# Tuning a minibinder against the type IV secretion protein Rhs

The target is the type IV secretion protein Rhs from Enterobacterales, possibly a single domain of it: MESENSVRPLTTGEIRLAENIFGSSIEWGKVWVHCESYLPFGLQGKYVGMTPNGEMYFRKETYLKDFSISSNSNQHFFIHEMVDVWQQQHGMWVKTRGLFSWASSYKYTLDENKKLNDYGMEQQAQIIADYFLLKTYGVRGLKNEIGRMAGFQGTLDSSTMPLYRKILPPSIL

The starting design is a 72-residue minibinder: QIKASFFLFASEEELREEREKAREQAEMLAQMLRDARRSGNASEEEIELLEMYFRIAIANFRHNSRMLEEFQ

In silico complex, binder last:
């Protein structure tokens, strides 16, 4: 069992993985990956990732030394946290009550009349992480995660990728 | 600002364990809060911090309960 209390920069593989989505819009050198709880008393659950102040905190149960060499589920989890980093670095945080909140909904339906900013912050992270699977691993990659890591709802067909592209800002590749 | 994200692939058993842990943490923090208020030695800042941690434990319990309902 790996012990906690470690911190590292992003690996080269992790940067390459995220760069395919975020391009040059993330300052990689400011991103640190912790294997430890951010909150005291075990309040960060075993399967919870948190990204306070643009640094990622994973518990030992989900932490990987290199997420780029991992399953689609783990890569989705990593990209989800990188969206939090991206949002933080660009001042996109939405004020919430207190210092902590769970997202009220992680599921979404793509709507051609919306842009990414019209979705909740957790939904935005799920949209981008699902898009990452579709772009990187194709329809099968996203489909296998529906009902698991993915938040996508609706029909998955040839119109789906164009719809993501219409909703996502140009800075998301 | 702190946003928690969840590794949604956790099993039903893992979610039940996390829900029970969150319940125990909430009970522990409630007791810590009662003790701090009764002692008269805790600062207002310490009390507010314990109240925040208690609310987080409750939120964690509610979240895990909600995920288990979807799993069922």
């Amino acid at each position: 069992m790996e012990s906690e209390n470690s911190v590292r920069p992003l690996t080269t593989g992790e940067i390459r993985l995220a760069e395919n989505i975020f391009g040059s819009s993330i300052e990689w050198g400011k991103v640190w990956v912790h294997c430890e709880s951010y909150l005291p008393f075990g309040l960060q659950g075993k399967y919870v990732g948190m990204t306070p102040n643009g640094e990622m905190y994973f518990r030992k149960e989900t932490y990987l030394k290199d997420f780029s060499i991992s399953s689609n589920s783990n890569q989705h989890f990593f990209i989800h946290e990188m969206v939090d980093v991206w949002q933080q670095q660009h001042g996109m945080w939405v004020k919430t009550r207190g210092l902590f909140s769970w997202a009220s909904s992680y599921k979404y339906t793509l709507d051609e009349n919306k842009k990414l900013n019209d979705y909740g912050m957790e939904q935005q992270a799920q949209i981008i992480a699902d898009y990452f699977l579709l772009k990187t691993y194709g329809v099968r990659g996203l489909k296998n995660e529906i009902g698991r890591m993915a938040g996508f709802q609706g029909t998955l067909d040839s119109s789906t990728m164009p719809l993501y592209r219409k909703i996502l800002p140009p800075s998301i590749l | 600002q702190i946003k928690a994200s969840f590794f949604l692939f956790a099993s039903e058993e893992e979610l039940r364990e996390e829900r029970e842990k969150a319940r125990e943490q909430a009970e522990m923090l409630a007791q810590m809060l009662r003790d701090a208020r009764r002692s008269g030695n805790a600062s207002e800042e310490e009390i507010e911090l314990l109240e925040m941690y208690f609310r987080i434990a409750i939120a964690n319990f509610r979240h895990n309960s909600r995920m288990l309902e979807e799993f069922q």

The target site includes a short strand (V48 to M50), helical residues such as F77 and H80, and loops bearing F41, L43, Y47, F100 and W102. The binder meets it with an N-terminal strand and two helices.

All structures and outcomes here are computed, with no experiment behind them. Each variant is compared with the parent, the best design so far, and mutations always refer to the binder.

## I2L and Q25F

Binder I2 rests against target Y38 and F100, while Q25 hydrogen-bonds to the backbone of target F41 and G42. The variant comes out far behind in the prediction, with no reliable placement on the target. Phenylalanine cannot make the glutamine's hydrogen bonds and may crowd that loop.

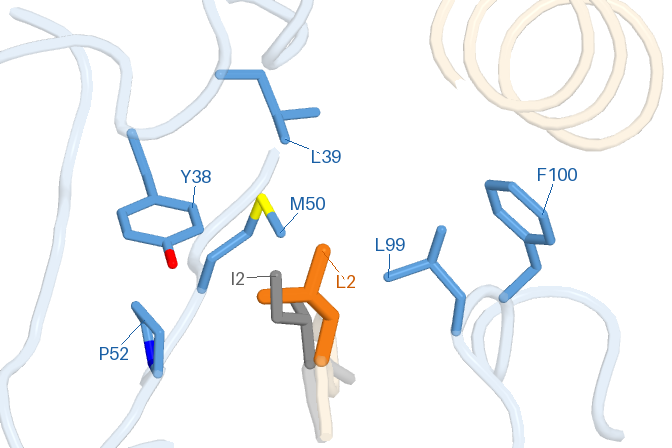
I2L near target Y38, L99 and F100, with the old side chain gray, the new one orange and target residues blue. In every panel, a dashed line is a polar contact in that particular model; the discussion ignores those that don't recur across predictions.

## K21Q and H63P

Binder K21 sits near the like charge of target R59, and H63 leans on target W102. The pair is predicted to be very harmful, and the binding mode becomes uncertain. Proline probably disrupts the second helix, masking any relief from removing the charge.

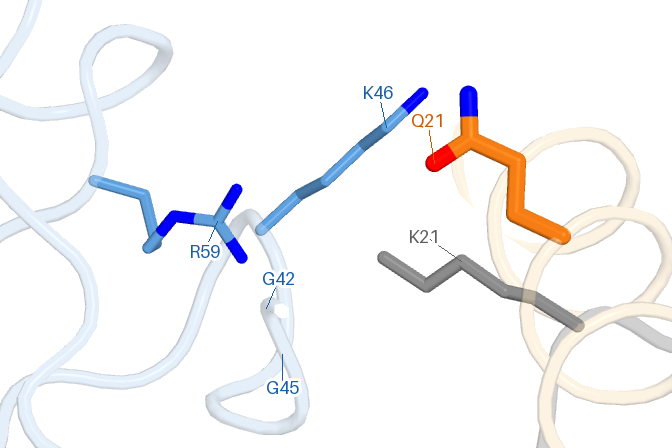
K21Q near target K46 and R59.

## S5N and E14Q

Binder S5 pairs with the backbone of target G49 and hydrogen-bonds to target E81. Binder E14 hydrogen-bonds to target Y47. This variant comes out ahead in the prediction and becomes the parent.

Q14 keeps its bond, while N5 makes only light contacts. Binder L8 now lies against target T62, F77 and M149, where F7 sat, suggesting that the strand has slipped. Neither mutation can be credited alone.

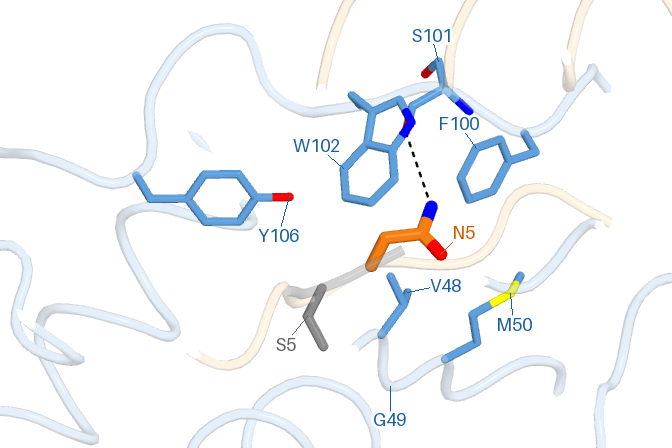
S5N near target G49, M50 and W102.

## E18S and L29R

In the first helix, E18 hydrogen-bonds to the backbone of target K46, and L29 touches target F41 and L43. The prediction puts this variant behind. R29 keeps those neighbors, but S18 loses the bond, probably because it is too short. Binder Q14 also loses its bond to target Y47.

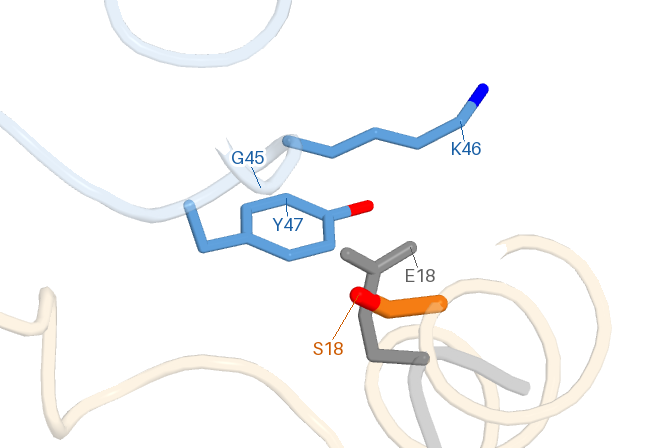
E18S beside target K46 and Y47.

## F6H and Y53V

Binder F6 grazes target Y47, V48 and Y106, while Y53 lies against target P40, F41 and L43. The changes are predicted to be severely harmful, leaving no dependable pose. Valine may be too small to cover the hydrophobic loop, though the more polar H6 could contribute.

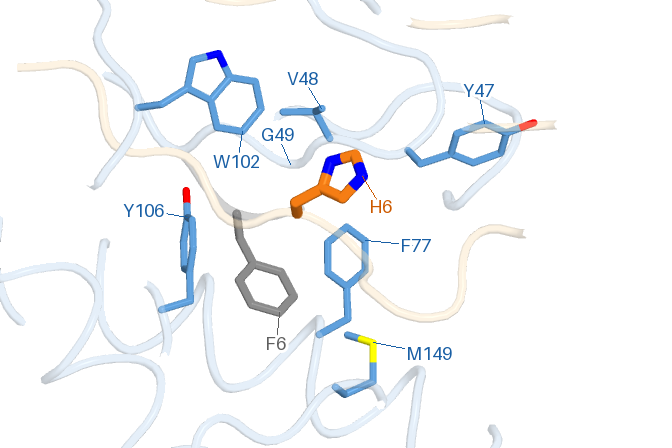
F6H near target Y47, V48 and Y106, with the variant laid onto the earlier design's pose.

## K3R and L8Y

Binder K3 brushes target M50 and T51, and L8 nestles among target T62, F77 and M149. Together the mutations are predicted to be harmless, and the parent stays. R3 forms salt bridges with target D84 and E122, while Y8 only skims target M149. Gain and loss may cancel.

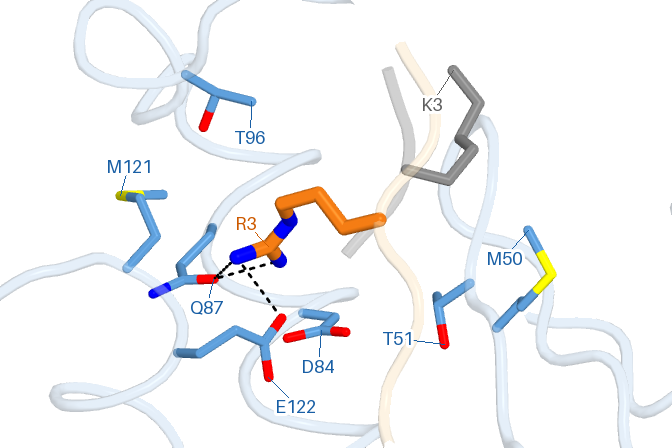
K3R near target D84 and E122.

## K3E and A57G

Binder K3 is again only lightly engaged, as is A57 beside target L43. This variant falls behind in the prediction. E3 gains a backbone bond to target T51 but brings negative charge close to target D84. That repulsion, or glycine loosening the helix, could be responsible.

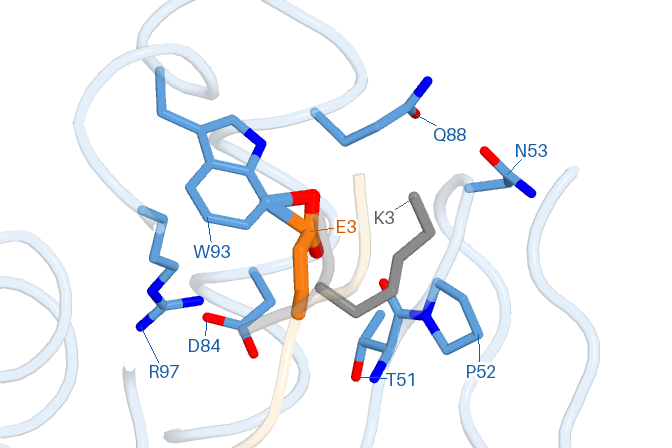
K3E near target T51, D84 and W93.

## F6L and A57R

Binder F6 makes glancing contact around target V48, and A57 with target L43. The variant comes out far behind, with no convincing modelled pose. Such light contacts do not explain the drop, though position 6 may need its ring, or position 57 may lack room.

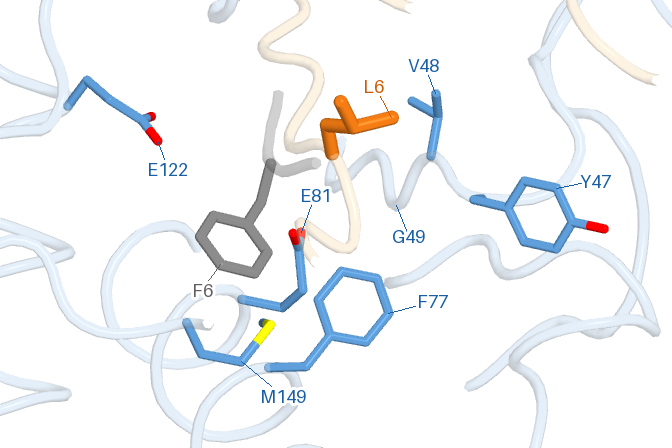
F6L near target Y47, V48 and F77.

## Q1K and H63Y

Binder Q1 lies loosely by target P52 and N53, and H63 rests on target W102. The combination is predicted to be harmful. K1 shifts toward target V94 and K95, and Y63 only grazes target W102, so the larger ring may fit less well.

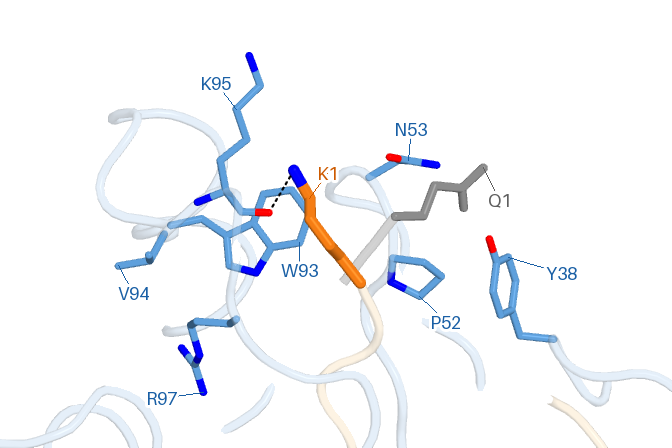
Q1K near target N53, V94 and K95.

## L8Y and R66F

Binder L8 sits against target T62, F77 and M149, while R66 skims target W102 and A103. In the prediction, this variant trails the parent. Both new rings lie by target Y106, F66 only lightly. Tyrosine again fails to reproduce leucine's contacts, perhaps this time without compensation.

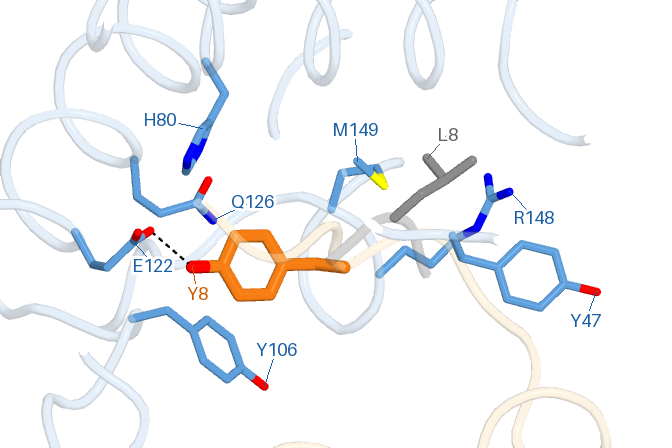
L8Y near target Y106 and M149.

## I2L and L8P

In this parent, I2 only brushes target L99 and F100, and L8 occupies the patch around target F77. The prediction is essentially level, so neither mutation is kept. L2 touches target Y38, M50 and F100 and makes backbone bonds to target L99 and S101. That may offset P8 retaining only target M149.

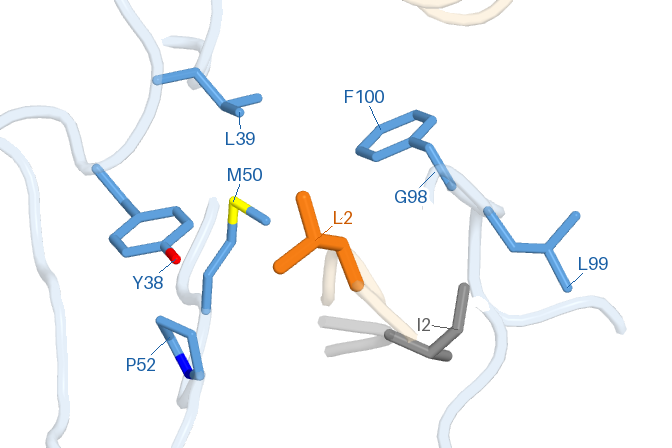
I2L near target Y38, M50 and F100.

## I2F and F6Q

Both old residues are loosely engaged, I2 by target L99 and F100, and F6 around target V48. The pair is predicted to be harmless but brings no gain. F2 spreads across target Y38, L39, M50 and F100, while Q6 remains peripheral. A ring at position 6 is therefore not essential in this setting.

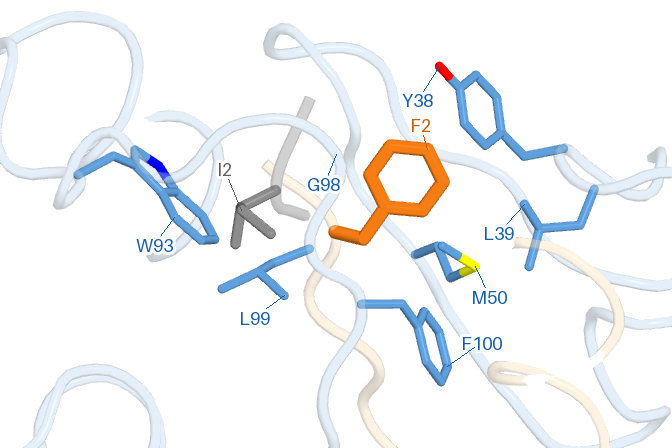
I2F among target Y38, L39, M50 and F100.

## F9Y and N60I

Binder F9 lies on target R148 and M149. Binder N60 hydrogen-bonds to target W102 and the backbone of target L43. The variant lands far behind in the prediction. Y9 still meets target R148, but I60 loses both bonds. The likelier cause is losing an amide that links two target loops.

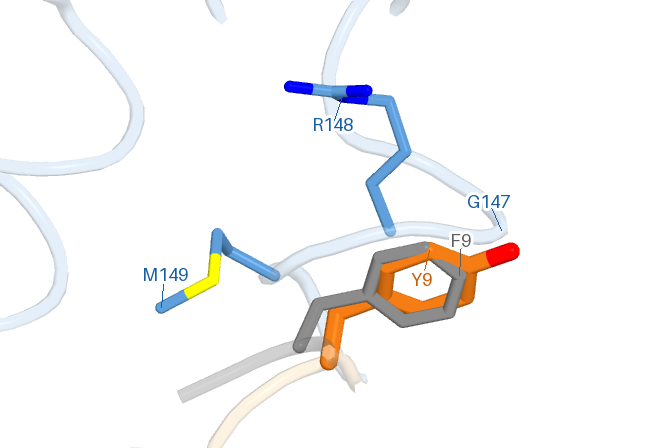
F9Y beside target R148 and M149.

## Y53H and A57F

Binder Y53 covers target P40, F41 and L43, with A57 just reaching the same L43. These mutations are predicted to be very harmful, and no trustworthy complex emerges. Histidine offers less hydrophobic surface, and phenylalanine may overcrowd position 57.

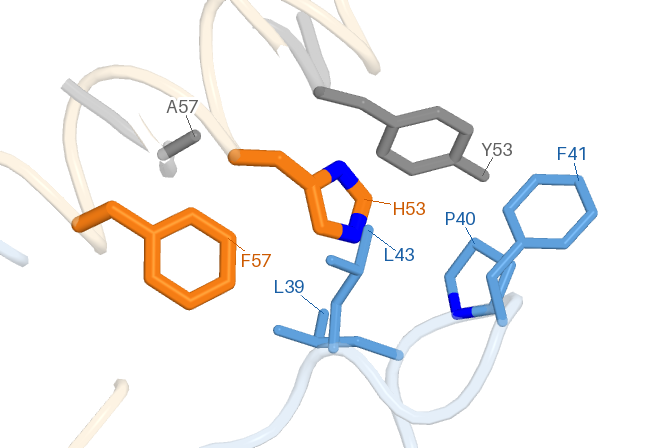
Y53H and A57F near target P40, F41 and L43.

## R55V and H63Y

Binder R55 has no lasting target contact, whereas H63 touches target W102. The variant comes out behind in the prediction. V55 stays off the interface, Y63 disengages, and binder N60 loses its bond to target W102. This again suggests that tyrosine suits the spot poorly, though valine may also weaken the helix.

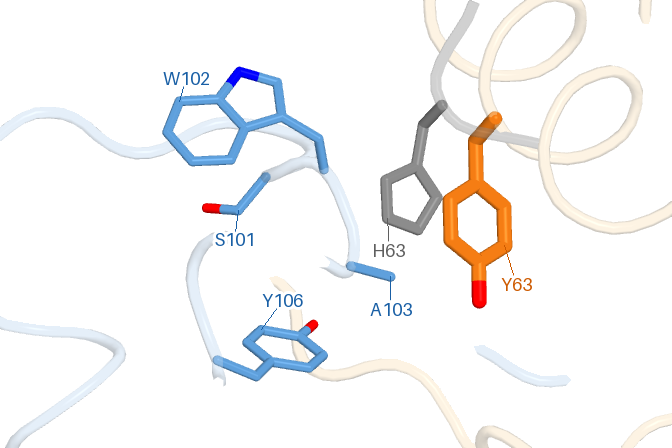
H63Y near target W102 and A103.

## F9W and Q25T

Binder F9 contacts target R148 and M149, and Q25 hydrogen-bonds to the backbone of target F41 and G42. The pair is predicted to be helpful, giving a new parent.

W9 lies against target R148, T25 touches target L43 without the old bonds, and binder K3 gains contact with target W93. Tryptophan's broad ring may suit the arginine, but the contacts do not clearly explain the gain. They do show that Q25's bonds are dispensable here.

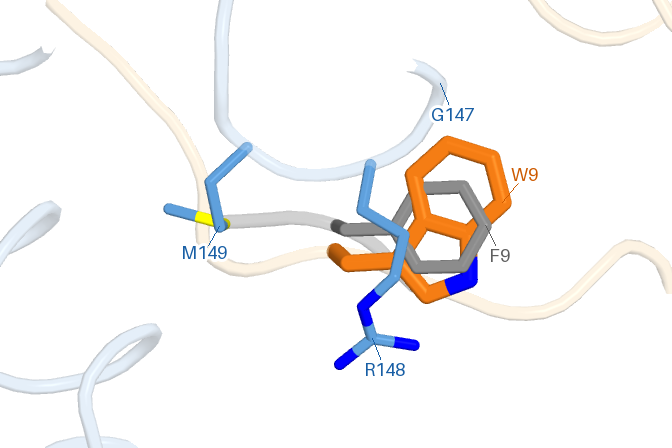
F9W beside target R148 and M149.

## I2L and E18M

Binder I2 now touches target Y38, and E18 still bonds to the backbone of target K46. The prediction places this variant behind. L2 gains contacts, but M18 loses its bond, and binder F6 leaves target G49 and F77. As with serine, giving up the glutamate's bond may be costly.

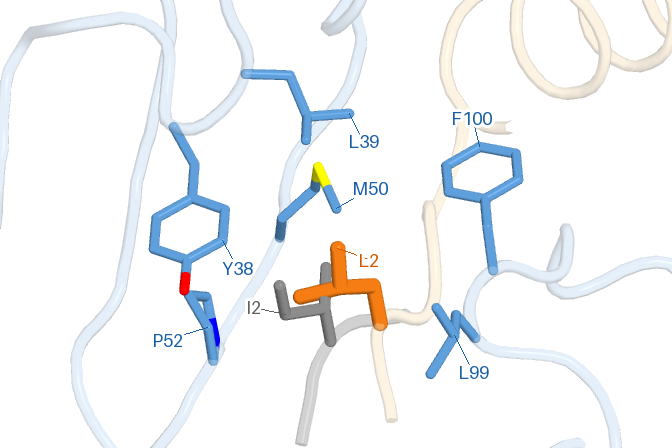
I2L near target Y38, M50 and F100.

## E18W and A59Y

Binder E18 lies along target K46 and Y47, while A59 grazes target F100 and W102. The variant finishes far behind in the prediction, without a credible pose. Two bulky rings may obstruct docking, and the glutamate is lost again.

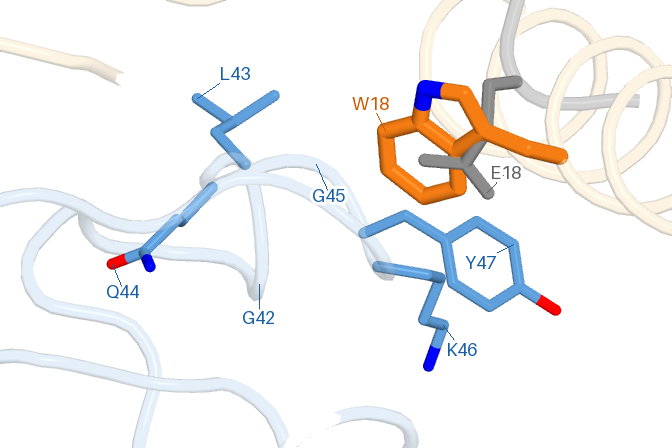
E18W near target K46 and Y47.

## The resulting design

The best design carries S5N, F9W, E14Q and Q25T: QIKANFFLWASEEQLREEREKARETAEMLAQMLRDARRSGNASEEEIELLEMYFRIAIANFRHNSRMLEEFQ

It comes out far ahead of the start in the prediction, with a confidently modelled interface.

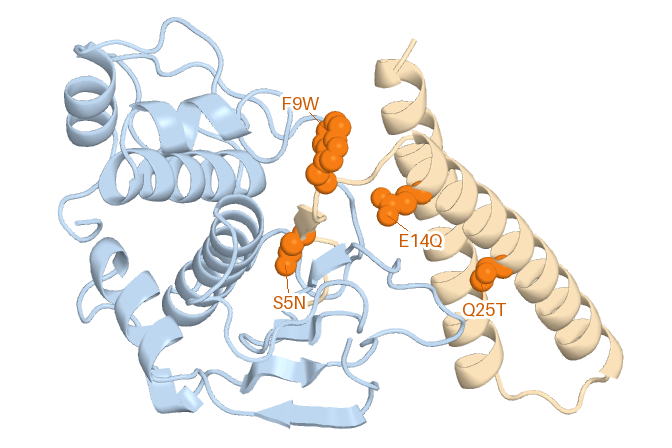
The final complex, with the target pale blue, the binder pale orange and side chains that differ from the start as orange spheres.

## What this target wants

The predictions favor a binder whose backbone pairs with target G49 and Y47, here through F6 and L8, with these hydrophobic side chains against target F77 and M149. They also favor nonpolar cover for the loop around target F41 and L43, supplied by binder M28, L29, M32, Y53 and I56.

Well-placed polar groups complete the predicted interface: binder Q14 bonds to target Y47, E18 to the backbone of target K46, and N60 to target L43 and W102. Binder K3 complements the charge of target E122, W9 lies on target R148, and H63 rests on target W102. Position 2 appears to accept several hydrophobic side chains.

The predictions discourage replacing binder E18, Y53, N60 or H63, putting an acid at position 3, adding bulk at 57 or 59, and placing proline or glycine within the second helix. Because mutations always came in pairs, each preference remains an inference.